# Side-chain replacements in a minibinder against a CorA family transporter

Target, from the CorA family divalent cation transporter of Streptomyces xiaopingdaonensis: MIEECTLYRAEGPAEHPQDAGEALRRARETADAFLWVALHEPTPEEFARATAGFGLHPLAVEDALRAHQRPKLEVYADALFLVLKPVAYEEGEVSTGELMAFVGDSFAVTVEHGARA

Starting minibinder, 67 residues: RRVRAYELDVEGRELYAIVVRGKKLRVLFVDENGNVELFQADYDDDDDEDEIIKKVKKLAEKFIKSQ

In silico complex, binder last:
């Protein structure tokens, strides 16, 4: 599910667009905006819909959707891909979540599995 | 315009900071607990890496307090 879709501008209040693809196009054209899309446990269909037109690398997309990856940092032509394994402490128990981040010049896409929001 | 990742230790906390230089300095912070937040700030195109890291650390302090 989409937990965050925020278009940051160099001046003025942030926007919360309903269409991330259109927002990204605007961010790229103006050169002074930046889009953050945060996804929590997305289905492949939800991910594809939220990131349509972003040009994310297919292998990184597969890793982000499959989860259970080792921590890593990979550099692709138009985005950096980061995998982290955060630790959550809740009700006396420790659990490990997983966070992926795609970061390009005009966008960040974060995908969270399991742990906190 | 370039995207760089830093591993930082701020106020005793380990953080990842993914820094994007554009019209604004944009920083996506991720801590070891999975908290994620994006910040932006002004910067000078002439700022060297040391000056950028100083600004990133100031933003990191805000990130820590916002948790």

The site consists mostly of target strands, which expose an aromatic group (Tyr8, Phe34, Trp36) and an aliphatic one (Leu80, Leu82, Leu84, Leu99, Val103). Its charged residues include Asp32, Asp105, Glu112 and Arg116. The binder meets this surface with four strands and their adjoining loops.

All structures and changes in binding described here are computed by a model, and none is measured. Each step applies a pair of replacements to the best design so far, called the template.

## Arg2Glu + Leu38Met

Arg2Glu + Leu38Met makes predicted binding far weaker, and the starting design remains the template. Met38, in the binder's fourth strand, meets target Tyr8, Phe34 and Trp36 just as leucine does. Glu2 loses a marginal loop contact with target Asp105, and binder Val3 leaves target Gly104. Flexible methionine may fit the aromatic patch less well, but the charge reversal could also be responsible.

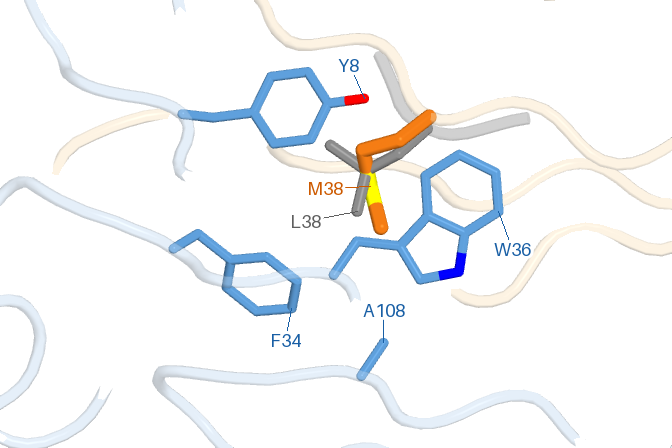
Leu38Met beside target Tyr8, Phe34 and Trp36, with the old side chain in gray, the new one in orange and target residues in blue. Dashes in these pictures mark polar contacts in a single prediction; only those that persist from model to model count as bonds in the text.

## Arg1Met + Leu28Tyr

Against the template, the Arg1Met + Leu28Tyr variant loses heavily on predicted affinity and is set aside. In the template, binder Arg1 touches target Asp105, and Leu28 in the third strand lies against target Trp36. The variant cannot be placed reliably, so its contacts are unknown. Tyrosine may be too bulky for the space that leucine occupies.

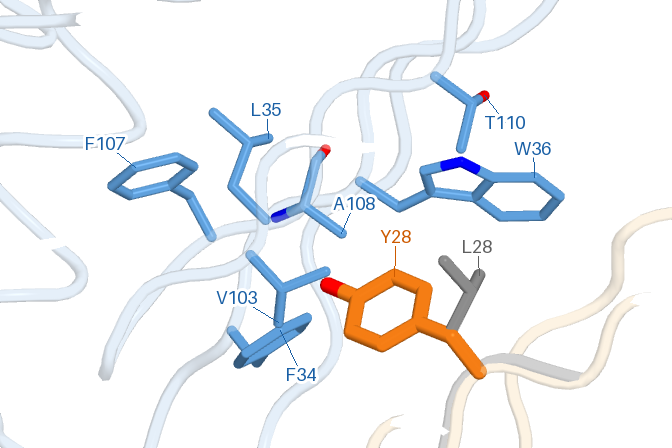
Leu28Tyr, with the variant superposed on the template's pose, near target Phe34, Trp36 and Val103.

## Ile18Val + Arg26Trp

With Ile18Val + Arg26Trp, the modelled association seems to hold, and the template is unchanged. In the binder's third strand, Trp26 gives up arginine's hydrogen bond to the backbone of target Asp32, keeps target Ala33 and Phe34, and adds Tyr8. In the second strand, the shorter Val18 retains target Val103 but loses Leu82. A gain in aromatic packing may offset a loss in aliphatic packing, or both changes may be neutral.

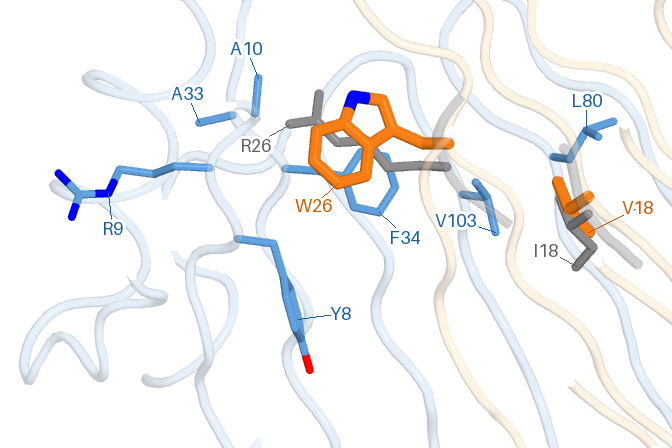
Arg26Trp and Ile18Val with target Tyr8, Ala33, Phe34, Leu80 and Val103.

## Arg26Trp + Asn33Tyr

Variant Arg26Trp + Asn33Tyr behaves in the model as an improved binder and becomes the template. Trp26 again exchanges a hydrogen bond for contact with target Tyr8, alongside Ala33 and Phe34. Binder loop residue Asn33 only grazes target Pro86, Val87 and Arg116, whereas Tyr33 hydrogen-bonds through its backbone to Arg116. Binder Lys23 also gains target Ala31. A broad indole plausibly suits the aromatic patch, though neither replacement is tested alone.

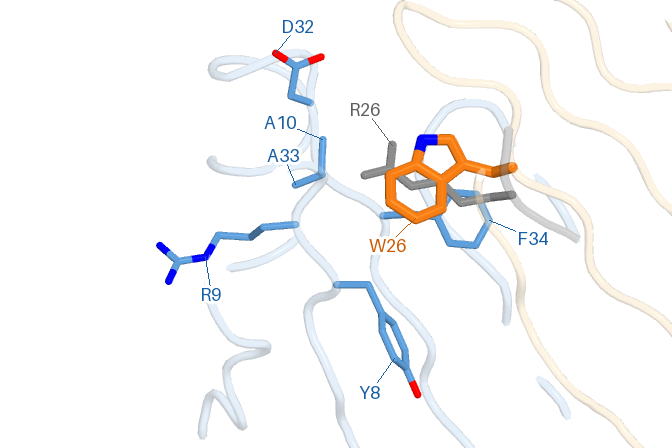
Arg26Trp among target Tyr8, Asp32, Ala33 and Phe34.

## Ile18Glu + Leu28Phe

Variant Ile18Glu + Leu28Phe shows a large loss in computed affinity and is not retained. Glu18 keeps target Val103 and adds Leu80, placing a carboxylate against nonpolar side chains. Phe28 extends beyond target Trp36 to Val103, Ala108 and Thr110. Meanwhile binder Val30 and Val36 both lose target Leu99, and the backbone hydrogen bond from binder Glu32 to target Val87 breaks. Charge burial and a ring that displaces neighbouring contacts are both plausible causes.

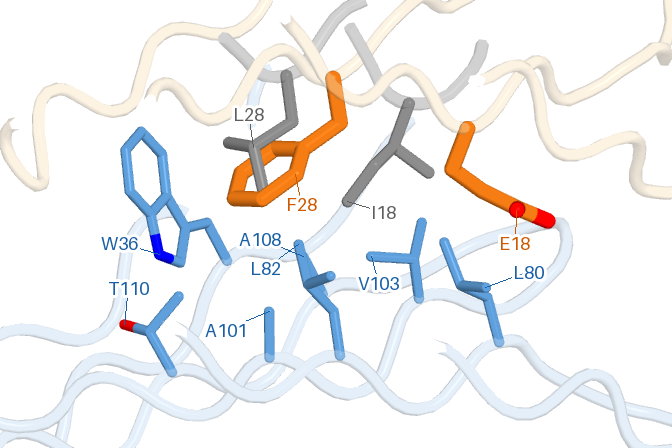
Leu28Phe and Ile18Glu with target Trp36, Leu80, Val103, Ala108 and Thr110.

## Lys23Leu + Gly34His

Lys23Leu + Gly34His yields a binder predicted to be much looser than the template, which stays in place. Loop residue Leu23 keeps target Asp32 and trades Ala31 for Ala10. Gly34, in the binder's fourth strand, hardly reaches the target. His34 rests on target Pro86, Gly97 and Glu112, and hydrogen-bonds to Glu112 and the Ala115 backbone. These added contacts do not explain the loss. Glycine may permit a backbone shape or close approach that a side chain disturbs.

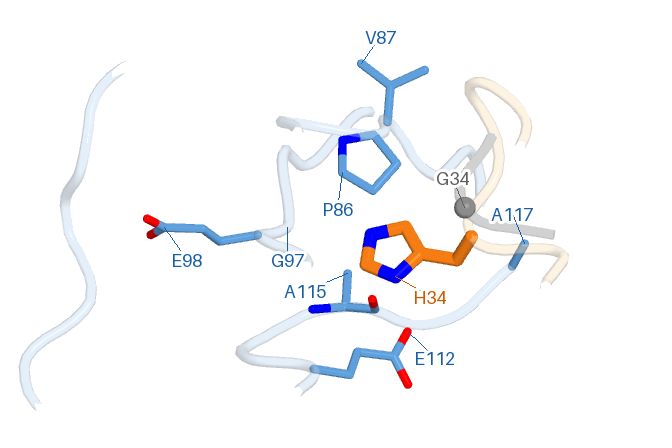
Gly34His near target Pro86, Gly97, Glu112 and Ala115.

## Trp26Arg + Val36Lys

Trp26Arg + Val36Lys leaves predicted binding essentially unchanged and is not carried forward. Arg26 recovers its hydrogen bond to the backbone of target Asp32 but loses Tyr8. Lys36, in the binder's fourth strand, keeps valine's contacts with target Trp36 and Leu99, adds Thr110, and forms salt bridges with target Glu3 and Glu112. The new ion pairs may compensate for removing the indole.

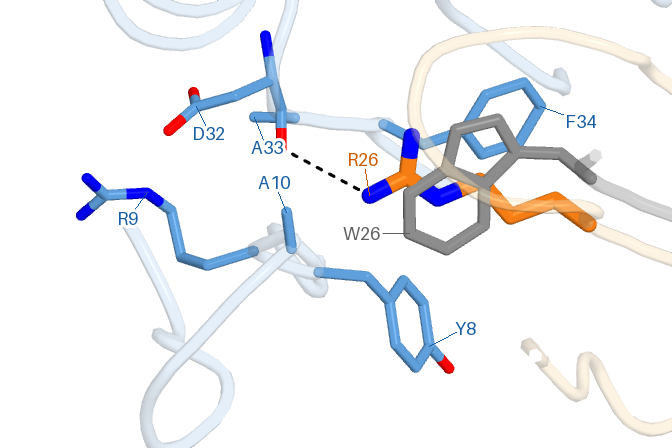
Trp26Arg beside target Tyr8, Asp32, Ala33 and Phe34.

## Trp26Gln + Gly34Asp

Against the template, the Trp26Gln + Gly34Asp variant loses by a wide margin on predicted affinity and is dropped. Gln26 holds only target Phe34, giving up Tyr8 and Ala33. Binder Asp34 touches target Pro86 and Ala115, but brings its negative charge close to Glu112. Reduced aromatic coverage and repulsion may both contribute.

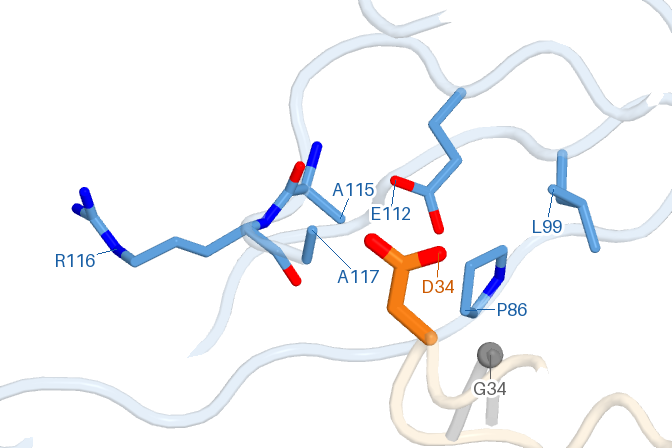
Gly34Asp with target Pro86, Glu112 and Ala115.

## Arg4Thr + Leu28Arg

With Arg4Thr + Leu28Arg, the modelled association seems to deteriorate sharply, so the template stands. Arg4, in the binder's first strand, only brushes target Leu80, while Leu28 sits on target Trp36. No dependable arrangement of the variant complex emerges. Placing a charged guanidinium at a nonpolar contact is the likelier cause, but that is an inference from the template alone.

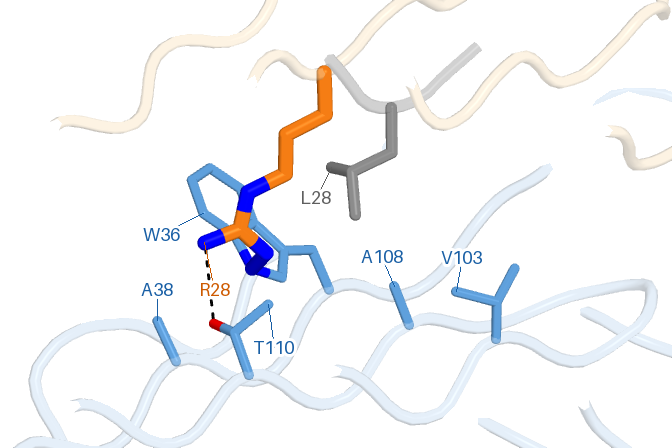
Leu28Arg near target Trp36, Val103, Ala108 and Thr110.

## Arg4Ile + Glu32Ser

Variant Arg4Ile + Glu32Ser behaves in the model as an equivalent of the template and does not replace it. Ile4 lacks even arginine's faint contact with target Leu80, and binder Val30 loses target Leu99. Loop residue Ser32 preserves the hydrogen bond to target Val87. That bond joins two backbones, which probably explains why the glutamate side chain is dispensable.

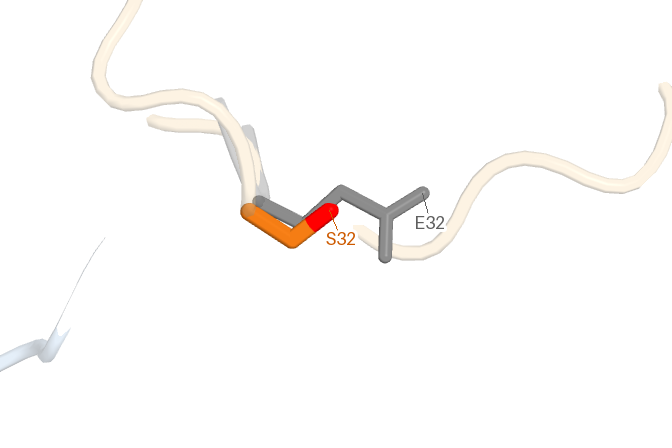
Glu32Ser, with no target residue near enough to be drawn.

## Arg1Phe + Glu32Ile

Variant Arg1Phe + Glu32Ile shows a loss in computed affinity and is set aside. Arg1 lightly touches target Asp105 in this template, whereas Phe1 finds no lasting partner. Ile32 keeps the backbone bond to target Val87, and binder Lys23 gains one to target Ala31. Binder Val30 loses target Leu99, but it also does so in the preceding neutral step, so the contacts leave this result unexplained.

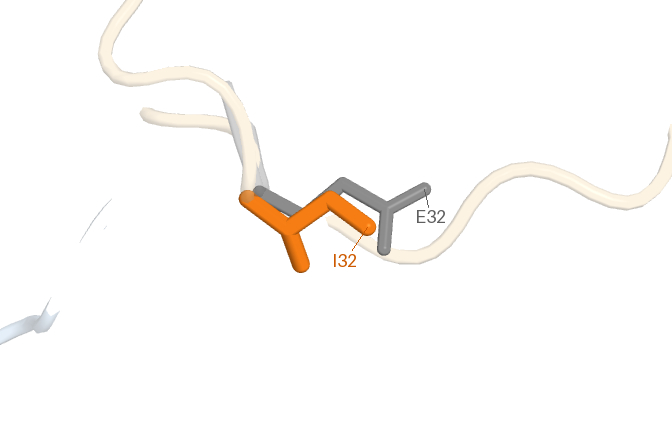
Glu32Ile, with no target residue within drawing range.

## Lys23Glu + Val36Leu

Lys23Glu + Val36Leu gives a binder predicted to be about as tight as the template, which is kept. Glu23 still touches target Ala31 and Asp32, now with a like charge near the latter. Leu36 adds target Thr110 to Trp36 and Leu99, and binder Tyr33 gains target Val87. The extra packing may balance the repulsion, or both effects may be small.

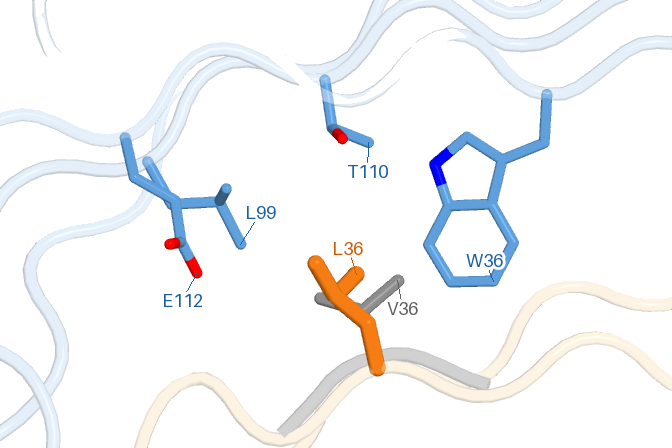
Val36Leu against target Trp36, Leu99, Thr110 and Glu112.

## Lys24Val + Trp26Gln

Lys24Val + Trp26Gln makes predicted binding much weaker and is discarded. Loop residue Val24 touches target Ala10 as lysine does. Gln26 again keeps target Phe34 while losing Tyr8 and Ala33, although binder Gln40 now reaches Tyr8. Glutamine at binder position 26 thus accompanies a large loss with two different partners, perhaps because it supplies neither tryptophan's broad face nor arginine's hydrogen bond.

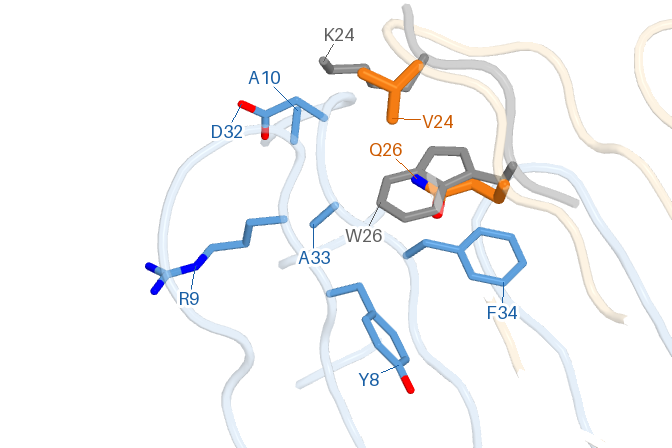
Trp26Gln and Lys24Val with target Tyr8, Ala10, Ala33 and Phe34.

## Ala5Asp + Leu28Met

The Ala5Asp + Leu28Met variant falls far behind the template on predicted affinity and is not adopted. Ala5, in the binder's first strand, rests on target Leu73, whereas Asp5 only skims Leu73 and Leu80. Binder Val3 also loses target Val103. Met28 keeps target Trp36 and reaches Ala108 and Thr110, as phenylalanine does. A carboxylate probably suits the leucines poorly, and longer reach from position 28 again brings no evident benefit.

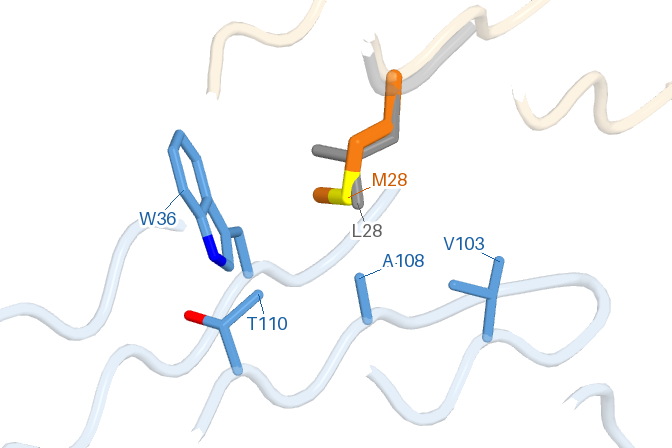
Leu28Met among target Trp36, Val103, Ala108 and Thr110.

## Tyr33Val + Gly34Asp

With Tyr33Val + Gly34Asp, the modelled association seems to deteriorate greatly, and the template is unchanged. Val33 loses the hydrogen bond to target Arg116 and makes only glancing contact with Pro86 and Val87. Binder Asp34 lies against target Pro86 and the like-charged Glu112. Every variant that replaces binder Gly34 fares much worse, including the histidine variant, so the loss of glycine itself may matter beyond any repulsion.

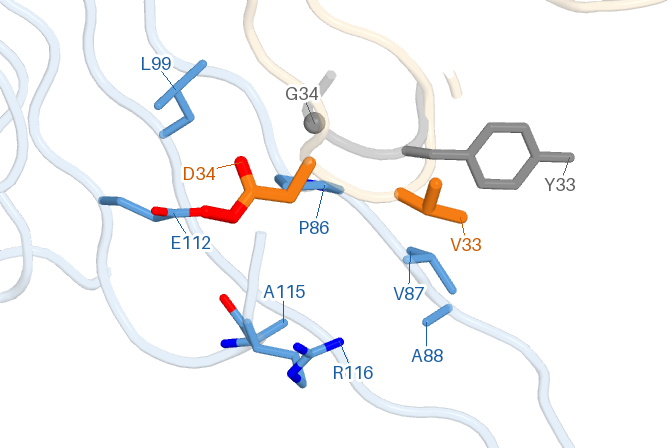
Gly34Asp and Tyr33Val near target Pro86, Val87, Glu112 and Arg116.

## Glu32Arg + Asn35Thr

Variant Glu32Arg + Asn35Thr behaves in the model much like the template and is not carried forward. Arg32 maintains the backbone bond to target Val87 despite the reversed charge. Thr35, in the fourth strand, gives up asparagine's hydrogen bond to target Arg116, while binder Lys23 gains a backbone bond to target Ala31. Neither original side chain appears essential.

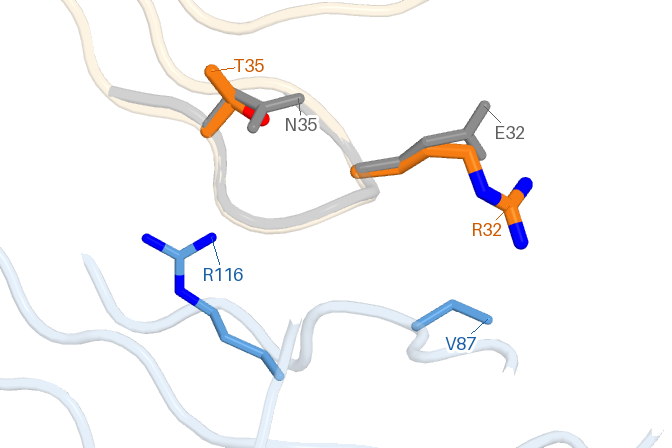
Glu32Arg and Asn35Thr with target Val87 and Arg116.

## Tyr33Phe + Glu37Asp

Variant Tyr33Phe + Glu37Asp shows no appreciable change in computed affinity, so the template stays. Phe33 lacks the backbone hydrogen bond to target Arg116 and instead meets target Tyr89. Binder residue 37, in the fourth strand, scarcely reaches target Trp36 in either form. The tyrosine hydroxyl seems unnecessary, and the ring contact may substitute for the lost bond.

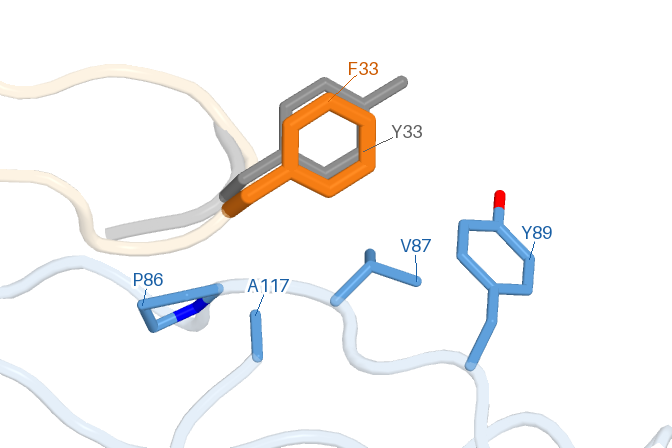
Tyr33Phe beside target Pro86, Val87 and Tyr89.

## Val36Arg + Gln40Pro

Val36Arg + Gln40Pro produces a binder predicted to be tighter than the template, and it becomes the new template. Arg36 retains target Trp36 and Leu99 and adds a salt bridge to Glu112, despite the nearby positive charge of target Arg116. Further along the strand, Pro40 trades a hydrogen bond to the backbone of target Arg9 for contact with Ala10. Like lysine, arginine offers a nonpolar stem and a charged tip, which plausibly suits a hydrophobic patch next to an acid. Proline's share of the gain cannot be separated.

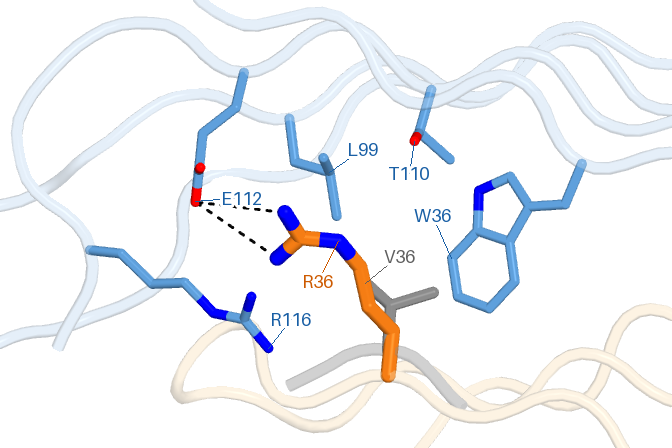
Val36Arg with target Trp36, Leu99, Glu112 and Arg116.

## Gly22Arg + Lys24Val

Gly22Arg + Lys24Val makes little difference to predicted binding and is not retained. Binder loop residue Gly22 has no stable partner. Arg22 touches target Ala31 and Asp105, and hydrogen-bonds to target Ser106 and the backbones of Ala27, Arg28, Ala33 and Asp105. Binder Val24 keeps target Ala10 but loses Asp32. The cost of ordering and desolvating a long side chain may cancel the value of the new bonds.

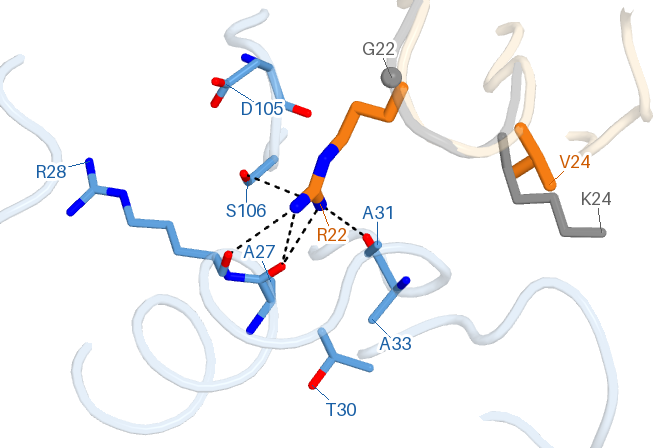
Gly22Arg and Lys24Val with target Ala27, Arg28, Ala31, Ala33, Asp105 and Ser106.

## The resulting design and the target's preferences

The best design overall carries Arg26Trp + Asn33Tyr + Val36Arg + Gln40Pro. It is predicted to bind better than the starting design, and its interface is modelled with confidence.

Final sequence: RRVRAYELDVEGRELYAIVVRGKKLWVLFVDEYGNRELFPADYDDDDDEDEIIKKVKKLAEKFIKSQ

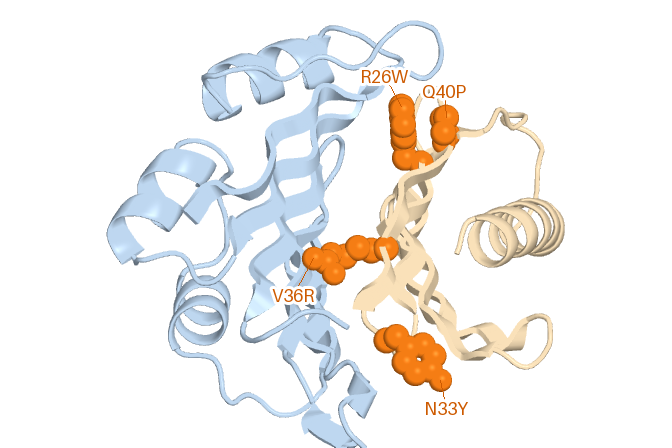
The whole final complex, with the target in pale blue, the binder in pale orange and side chains that differ from the start as orange spheres.

The predictions favor a nonpolar binder face across the target's strands. Binder Val3, Ala5, Tyr16, Ile18 and Val30 cover the target's leucines and Val103, while binder Val20, Trp26, Leu28 and Leu38 cover the aromatic patch of Tyr8, Phe34 and Trp36. Tryptophan is favored at binder position 26, with arginine a workable alternative. Position 36 appears best served by a long, positively charged side chain that stays on target Trp36 and Leu99 while reaching Glu112. Binder position 33 accepts tyrosine or phenylalanine, and position 32 bonds to target Val87 through its backbone with every side chain tried.

Because the replacements come in pairs, the firmest cautions are those that recur. The predictions favor keeping binder Leu28 over aromatic, longer or charged alternatives, keeping Gly34, and avoiding glutamine at position 26. More tentatively, they disfavor acids at binder positions 5 and 18 and methionine at 38. Extra hydrogen bonds alone are a poor guide to predicted affinity here, and the favored designs add their contacts while preserving the nonpolar fit.